Side-chain substitutions in a minibinder against a GIY-YIG protein

The target was a bacterial GIY-YIG domain-containing protein.

Target sequence: MSCYSCCSCECFETPRNFDVSVEAETRFTWRLRDFCHSNIGWYTDRTICDEDLLDDWISKDAFGVYVLWHKDDYCAAHEMFHLRALYVGKGKIGKRLLAHWKNKDFSEEMLVYWTFLELPNRQAKYCEQLLLDTYSVPLNKAETTGELLLCTHLSQFEVD

Starting binder sequence: QKKRRLTYRQARKLEKKAFEYVEKYGPSDEAYAAFAEDYNIDKDDPLAEVIFDSAYRRYKRAQ

Here is the predicted structure of the unmutated complex.
């Protein structure tokens, strides 16, 4: 029995809402899964608190949509971590991630993960707005109007 | 009395306590209400809801 079949994970329901809108309204090829699984990284004191070290990980010109993730469970049977989205944003990825480190009370003991997809500005605006209209994203507060949970599952190899 | 809003660090420190309330009361609105009351947390606090959803999920998986 897979971890997904044992969980009421909103990700299984959510592709219908988000992906249907992308399919119906655009010719874009990316889907929700791309924002959950692309360019996975995490905050540490040694990697994100120094802008020069961050440039080794993420091109300074990278622009798109990113998600910050709270890791809240692990399924040993499937070797998968469950993550809940905390924040959705767009812009210069490296600069935005550094700003969140400086402005939020994160700690390396309680790892916060990030994912991103590079997108042109027009697509990033559409994607960010659709995410916030579909999901309840706790740290976006006034910007979020969605009611669904945004969750994903990542393997040990993806978060290591 | 003023209700508090949690920072991310504060919410993570309360994760173990949230799970204890779910174990005691079951995964229910009563568990959340008791937790929020005891810690003087706004029941609409988004991070409190996140950690309780995590506790509910973990409890159900352990069944």
């Amino acid at each position: 029995m897979s971890c997904y079949s044992c969980c009421s994970c909103e990700c299984f329901e959510t592709p219908r809402n988000f992906d249907v809108s992308v399919e119906a309204e655009t010719r874009f090829t990316w889907r929700l899964r791309d924002f959950c699984h692309s360019n996975i990284g995490w905050y540490t004191d040694r990697t994100i608190c120094d802008e020069d070290l961050l440039d080794d990980w993420i091109s300074k010109d990278a622009f798109g949509v990113y998600v910050l993730w709270h890791k809240d469970d692990y399924c040993a049977a499937h070797e998968m971590f469950h993550l809940r989205a905390l924040y959705v944003g767009k812009g210069k990825i490296g600069k935005r991630l550094l700003a969140h480190w400086k402005n939020k009370d994160f700690s390396e003991e309680m790892l916060v993960y990030w994912t991103f997809l590079e997108l042109p500005n027009r697509q990033a605006k559409y994607c960010e707005q659709l995410l916030l209209d579909t999901y309840s994203v706790p740290l976006n507060k006034a910007e979020t109007t969605g009611e669904l949970l945004l969750c994903t599952h990542l393997s040990q190899f993806e978060v290591d | 009395q003023k209700k508090r809003r949690l920072t991310y660090r504060q919410a993570r420190k309360l994760e173990k306590k949230a799970f204890e309330y779910v174990e005691k009361y079951g995964p229910s609105d009563e568990a959340y209400a008791a937790f929020a009351e005891d810690y003087n947390i706004d029941k609409d606090d988004p991070l409190a809801e996140v950690i309780f959803d995590s506790a509910y999920r973990r409890y159900k998986r352990a069944q």

Every structure described here, and every gain, loss or lack of change in binding, was estimated by computation rather than measured.

In the first round, Glu15Tyr was predicted to bind far more weakly than the starting design, which remained the incumbent. Glu15, in the binder's first helix, had formed a hydrogen bond with the target's His70. The mutant could not be placed reliably on the target, perhaps because a bulky, neutral ring was a poor substitute for the carboxylate.

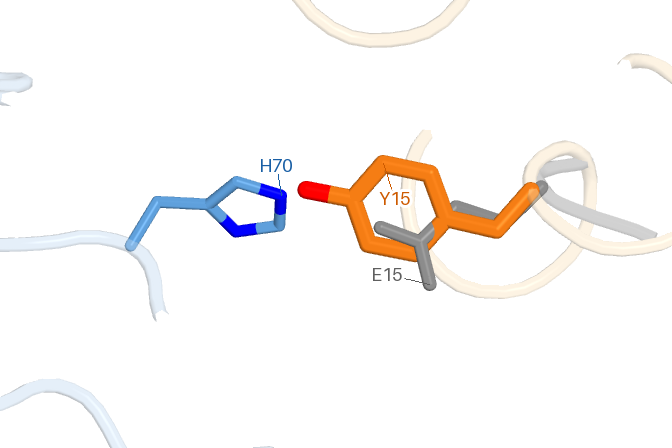
Glu15Tyr laid onto the earlier pose near His70, with the old side chain gray, the new one orange and target residues blue. These views use one predicted model apiece and draw its polar contacts as dashes; the text counts only contacts that most of the models share.

With Lys43Pro, computed binding went down sharply. Lys43 lay in a binder loop and had no consistent partner on the target, so lost contacts could not explain the result. Proline restricts the backbone and may have disturbed the approach to the third helix.

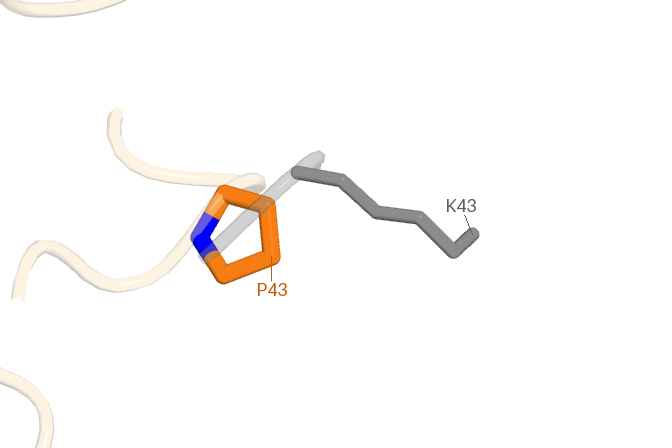
Lys43Pro, with no target residue close enough to be drawn.

Asp53Tyr was a much poorer predicted binder. From the third helix, Asp53 had made a salt bridge with the target's Arg84. Tyrosine lacks the negative charge for that pairing, a likely reason why no dependable complex emerged.

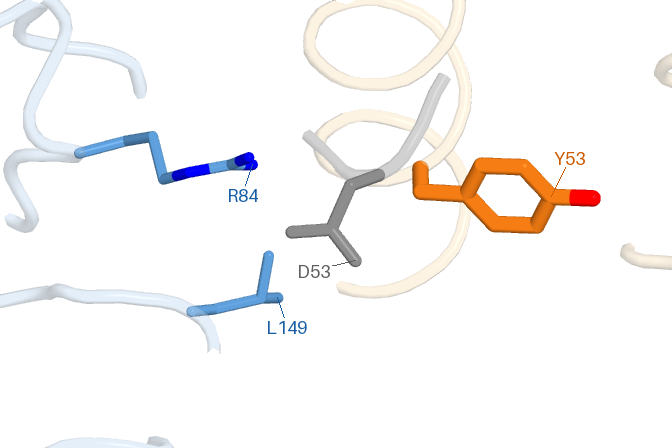
Asp53Tyr laid onto the earlier pose, with target residues Arg84 and Leu149.

Arg12Lys was predicted to bind more tightly and became the incumbent. In the first helix, Arg12 had rested against the target's His70 and Met110 and hydrogen-bonded to the Met110 backbone. Lysine kept only the packing against Met110, and the binder's Arg57 also lost a hydrogen bond to the target's His82. These losses did not explain the gain, though a slimmer side chain with the same charge may have let the helix settle more comfortably.

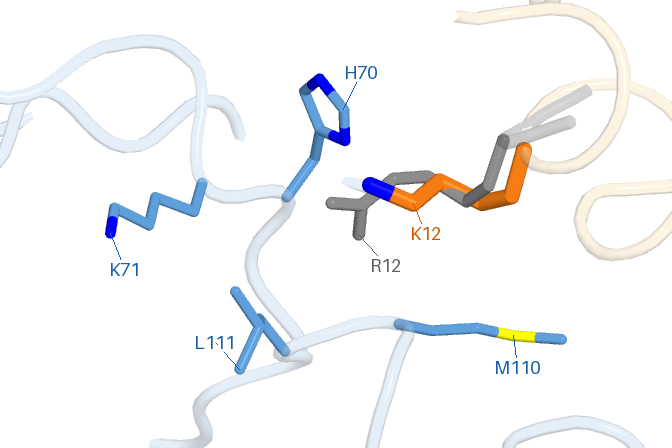
Arg12Lys, with target residues His70, Lys71, Met110 and Leu111.

Val50Pro, made like the mutations that followed on the Lys12 design, lowered computed binding greatly. Val50 had touched the target's His70 from the third helix, and the mutant had no well-defined position on the target. Proline cannot donate a backbone hydrogen bond and probably distorted the helix.

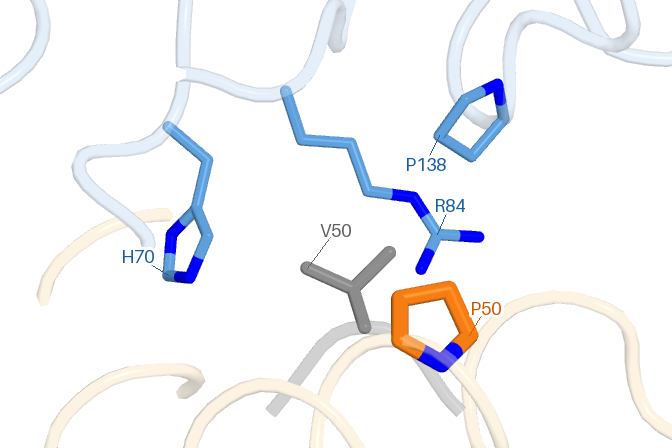
Val50Pro laid onto the earlier pose, with target residues His70, Arg84 and Pro138.

Ser54Arg was predicted to bind much more weakly. One helical turn beyond Val50, Ser54 had hydrogen-bonded to the target's His70 and Asp72 and sat close against the latter. Arginine might seem a natural partner for aspartate, but no convincing complex formed, suggesting that the site needed a small polar group.

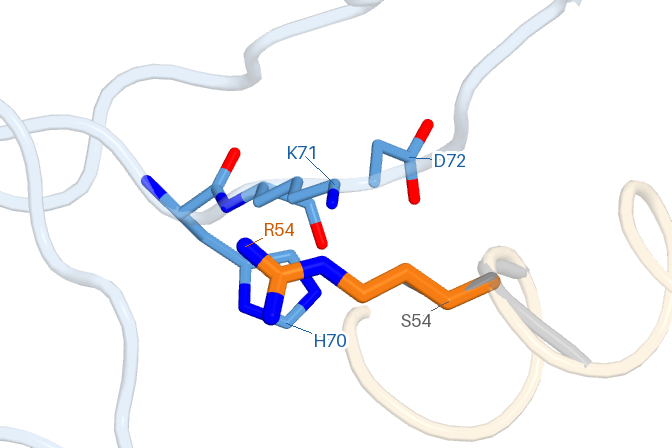
Ser54Arg laid onto the earlier pose, with target residues His70, Lys71 and Asp72.

Arg9Lys made a far poorer predicted binder. In the incumbent's first helix, Arg9 had hydrogen-bonded to the backbone of the target's Lys104 and leaned on Met110. Lysine retained the Met110 contact but exchanged the hydrogen bond for a salt bridge with the target's Asp105. That exchange did not obviously account for so large a drop, although arginine's broad guanidinium group may have held the target loop better. The same substitution had thus given opposite results at positions 9 and 12.

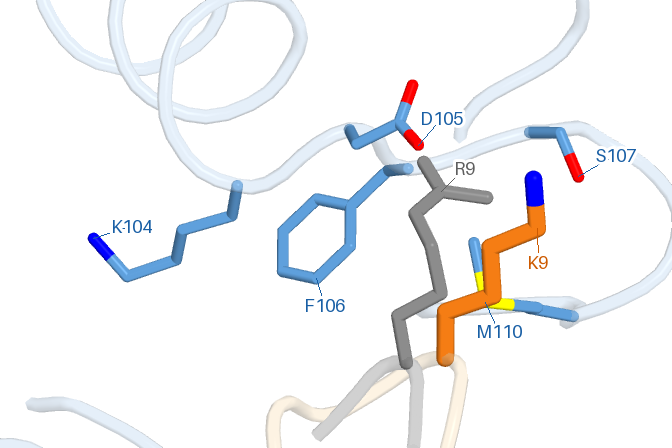
Arg9Lys, with target residues including Lys104, Asp105 and Met110.

Computed binding also fell steeply with Arg61Gly. Near the end of the third helix, Arg61 had formed a salt bridge with the target's Asp73, a hydrogen bond to the Tyr74 backbone and a contact with Cys75. Glycine has no side chain to supply these and tends to loosen helices, either of which could explain why the mutant's placement was uncertain.

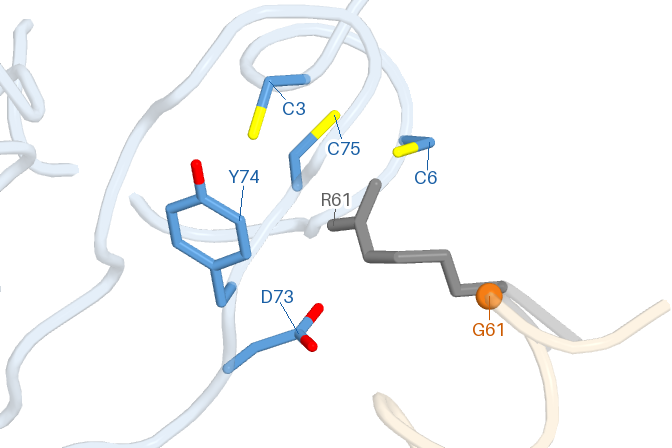
Arg61Gly laid onto the earlier pose, with target residues including Asp73, Tyr74 and Cys75.

Pro46Glu was predicted to bind far more weakly. Pro46, at the start of the third helix, had lain against the target's Pro138. The model gave no trustworthy arrangement for glutamate, whose flexible, charged side chain was presumably ill suited to replacing a contact between two nonpolar rings.

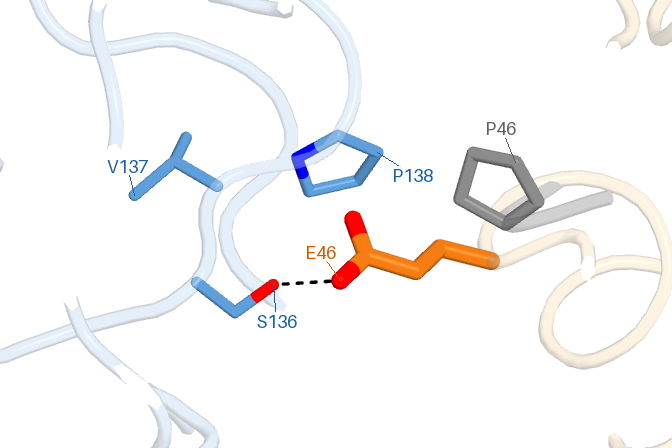
Pro46Glu, with target residues Ser136, Val137 and Pro138.

Tyr8Leu was a much poorer predicted binder. From the first helix, Tyr8 had nestled among the target's His70, Leu86, Phe106, Met110 and Val112, while hydrogen-bonding to His70. Leucine preserved the hydrophobic character but neither the ring nor the hydroxyl, and the binding mode became uncertain. Hydrophobicity alone appeared insufficient.

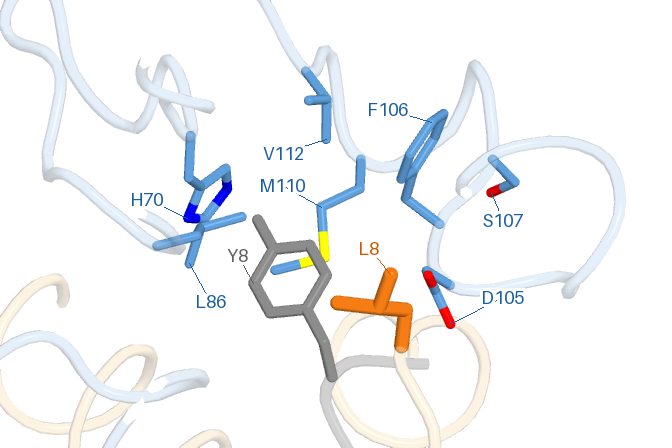
Tyr8Leu, with target residues including His70, Leu86, Phe106, Met110 and Val112.

With Lys12Leu, computed binding went down a long way, and the model settled on no reliable complex. The binder's Lys12 had touched the target's Met110, ordinarily a reasonable neighbor for leucine. Branching or the loss of positive charge may have outweighed that compatibility.

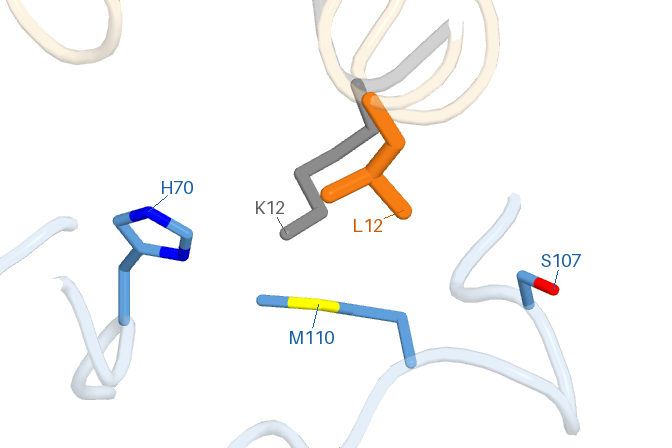
Lys12Leu, with target residues His70, Ser107 and Met110.

Lys12Asn was likewise predicted to bind much more weakly, with no credible placement. Asparagine is polar but short and neutral, with little hydrocarbon to lay against the target's Met110. Taken together, the variants suggested that position 12 preferred a long, positively charged side chain, and lysine over arginine.

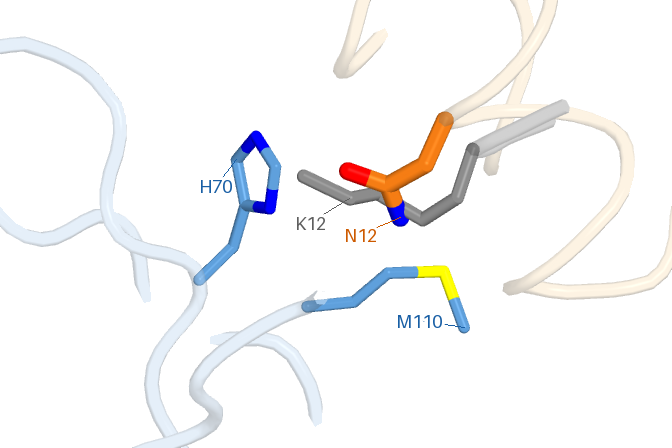
Lys12Asn, with target residues His70 and Met110.

Val50Tyr sent computed binding far below the incumbent's. Where the binder's valine had made a compact contact with the target's His70, tyrosine yielded no dependable arrangement. Its long, rigid side chain may have crowded the space between the third helix and the target's strands.

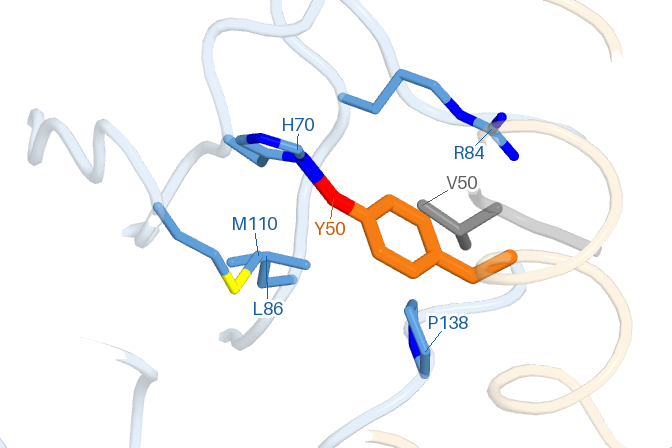
Val50Tyr, with target residues including His70, Arg84 and Leu86.

Tyr8Ile was a far poorer predicted binder and could not be positioned with confidence. Like leucine, isoleucine could neither hydrogen-bond to the target's His70 nor offer a ring to the surrounding hydrophobic cluster. Both mutations removed both features, so their separate importance remained unknown.

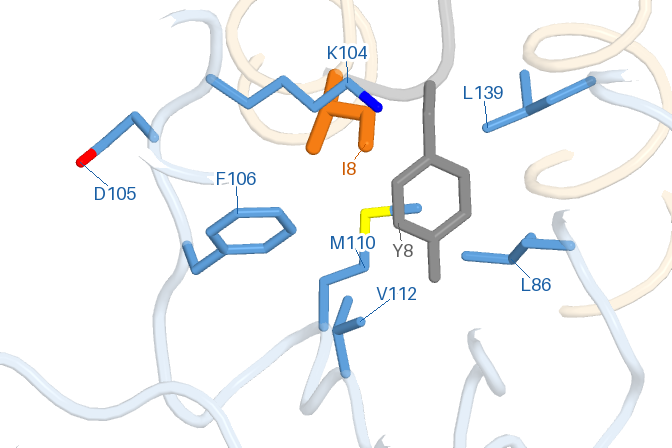
Tyr8Ile, with target residues including Leu86, Phe106, Met110 and Val112.

Leu47Phe was predicted to bind much more weakly. Early in the third helix, Leu47 had fitted against the target's Pro138 and Leu139. Phenylalanine is also nonpolar, so the absence of a well-defined complex pointed to shape, with a flat, larger ring probably fitting this patch less well.

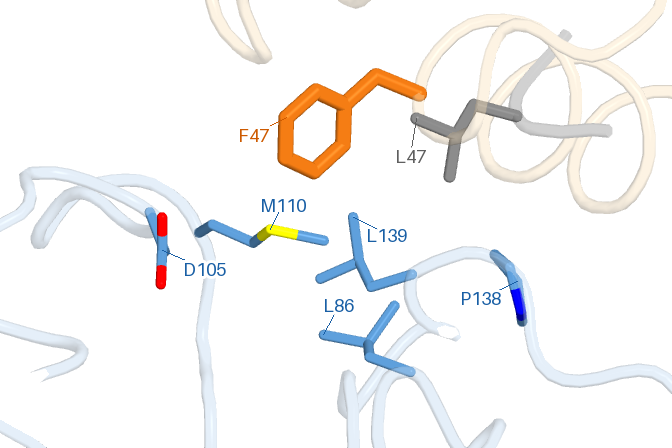
Leu47Phe, with target residues including Pro138 and Leu139.

Asp53Tyr, now tested in the Lys12 design, again lowered computed binding sharply. The binder's Asp53 had still been paired with the target's Arg84, and again the mutant found no reliable placement. The agreement between the two backgrounds supported a role for the salt bridge, although tyrosine's bulk could also have contributed.

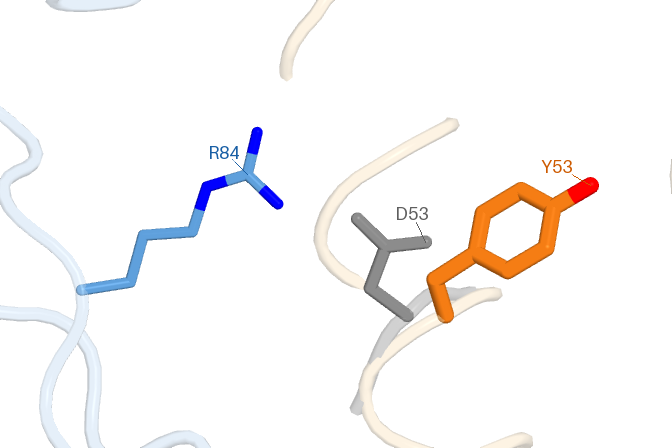
Asp53Tyr laid onto the earlier pose, with target residue Arg84.

Val50Leu was a better predicted binder and replaced the incumbent. Leucine kept valine's contact with the target's His70 and also reached Arg84, while the binder's Arg58 gained a contact with the target's Asp73. One extra carbon probably filled the available space without tyrosine's bulk or proline's backbone strain, and leucine also suits helices better than valine does.

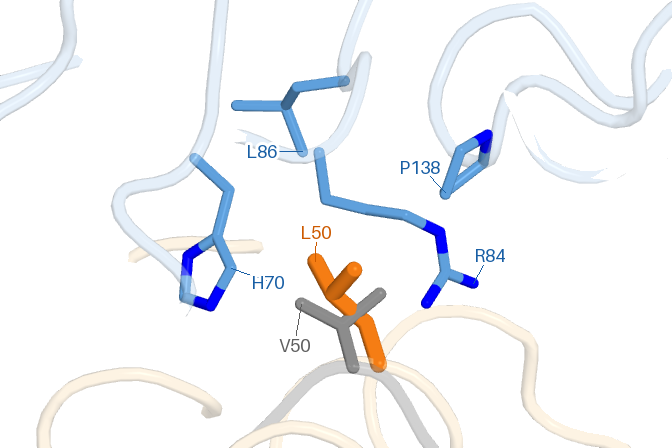
Val50Leu, with target residues His70, Arg84, Leu86 and Pro138.

The best design overall was therefore Arg12Lys + Val50Leu. It had a confidently modelled interface and was predicted to bind far more tightly than the starting design.

Final binder sequence: QKKRRLTYRQAKKLEKKAFEYVEKYGPSDEAYAAFAEDYNIDKDDPLAELIFDSAYRRYKRAQ

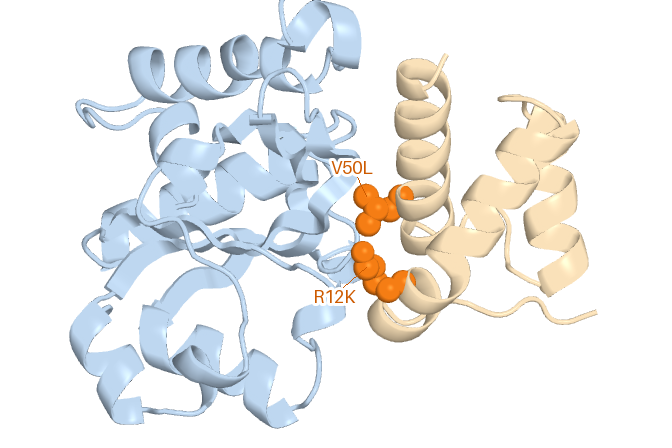
The whole final complex, with the target pale blue, the binder pale orange and the side chains that differ from the start as orange spheres.

Against this target, the predictions favored an interface carried by two binder helices. On the first, they favored tyrosine at position 8, for the hydrophobic cluster and the hydrogen bond to the target's His70, with arginine at 9 and lysine at 12 beside the target's Met110. On the third, they favored proline at 46 and leucine at 47 against the target's Pro138 and Leu139, and a medium aliphatic side chain, leucine, at 50 against His70 and Arg84. The polar contacts along that helix called for aspartate at 53 opposite the target's Arg84, a small hydrogen-bonding serine at 54 by His70 and Asp72, and arginine at 61 by Asp73. The binder's Arg57 and Arg58 also met this acidic patch but were never varied.

The predictions disfavored aromatic replacements at binder positions 15, 47, 50 and 53, proline at 43 or 50, aliphatic substitutes for Tyr8, a long side chain at 54, a charge at 46, and loss of the positive side chain at 12 or 61. Even conservative changes depended closely on the site, so the favored side chains were those that matched the local shape as well as the local chemistry.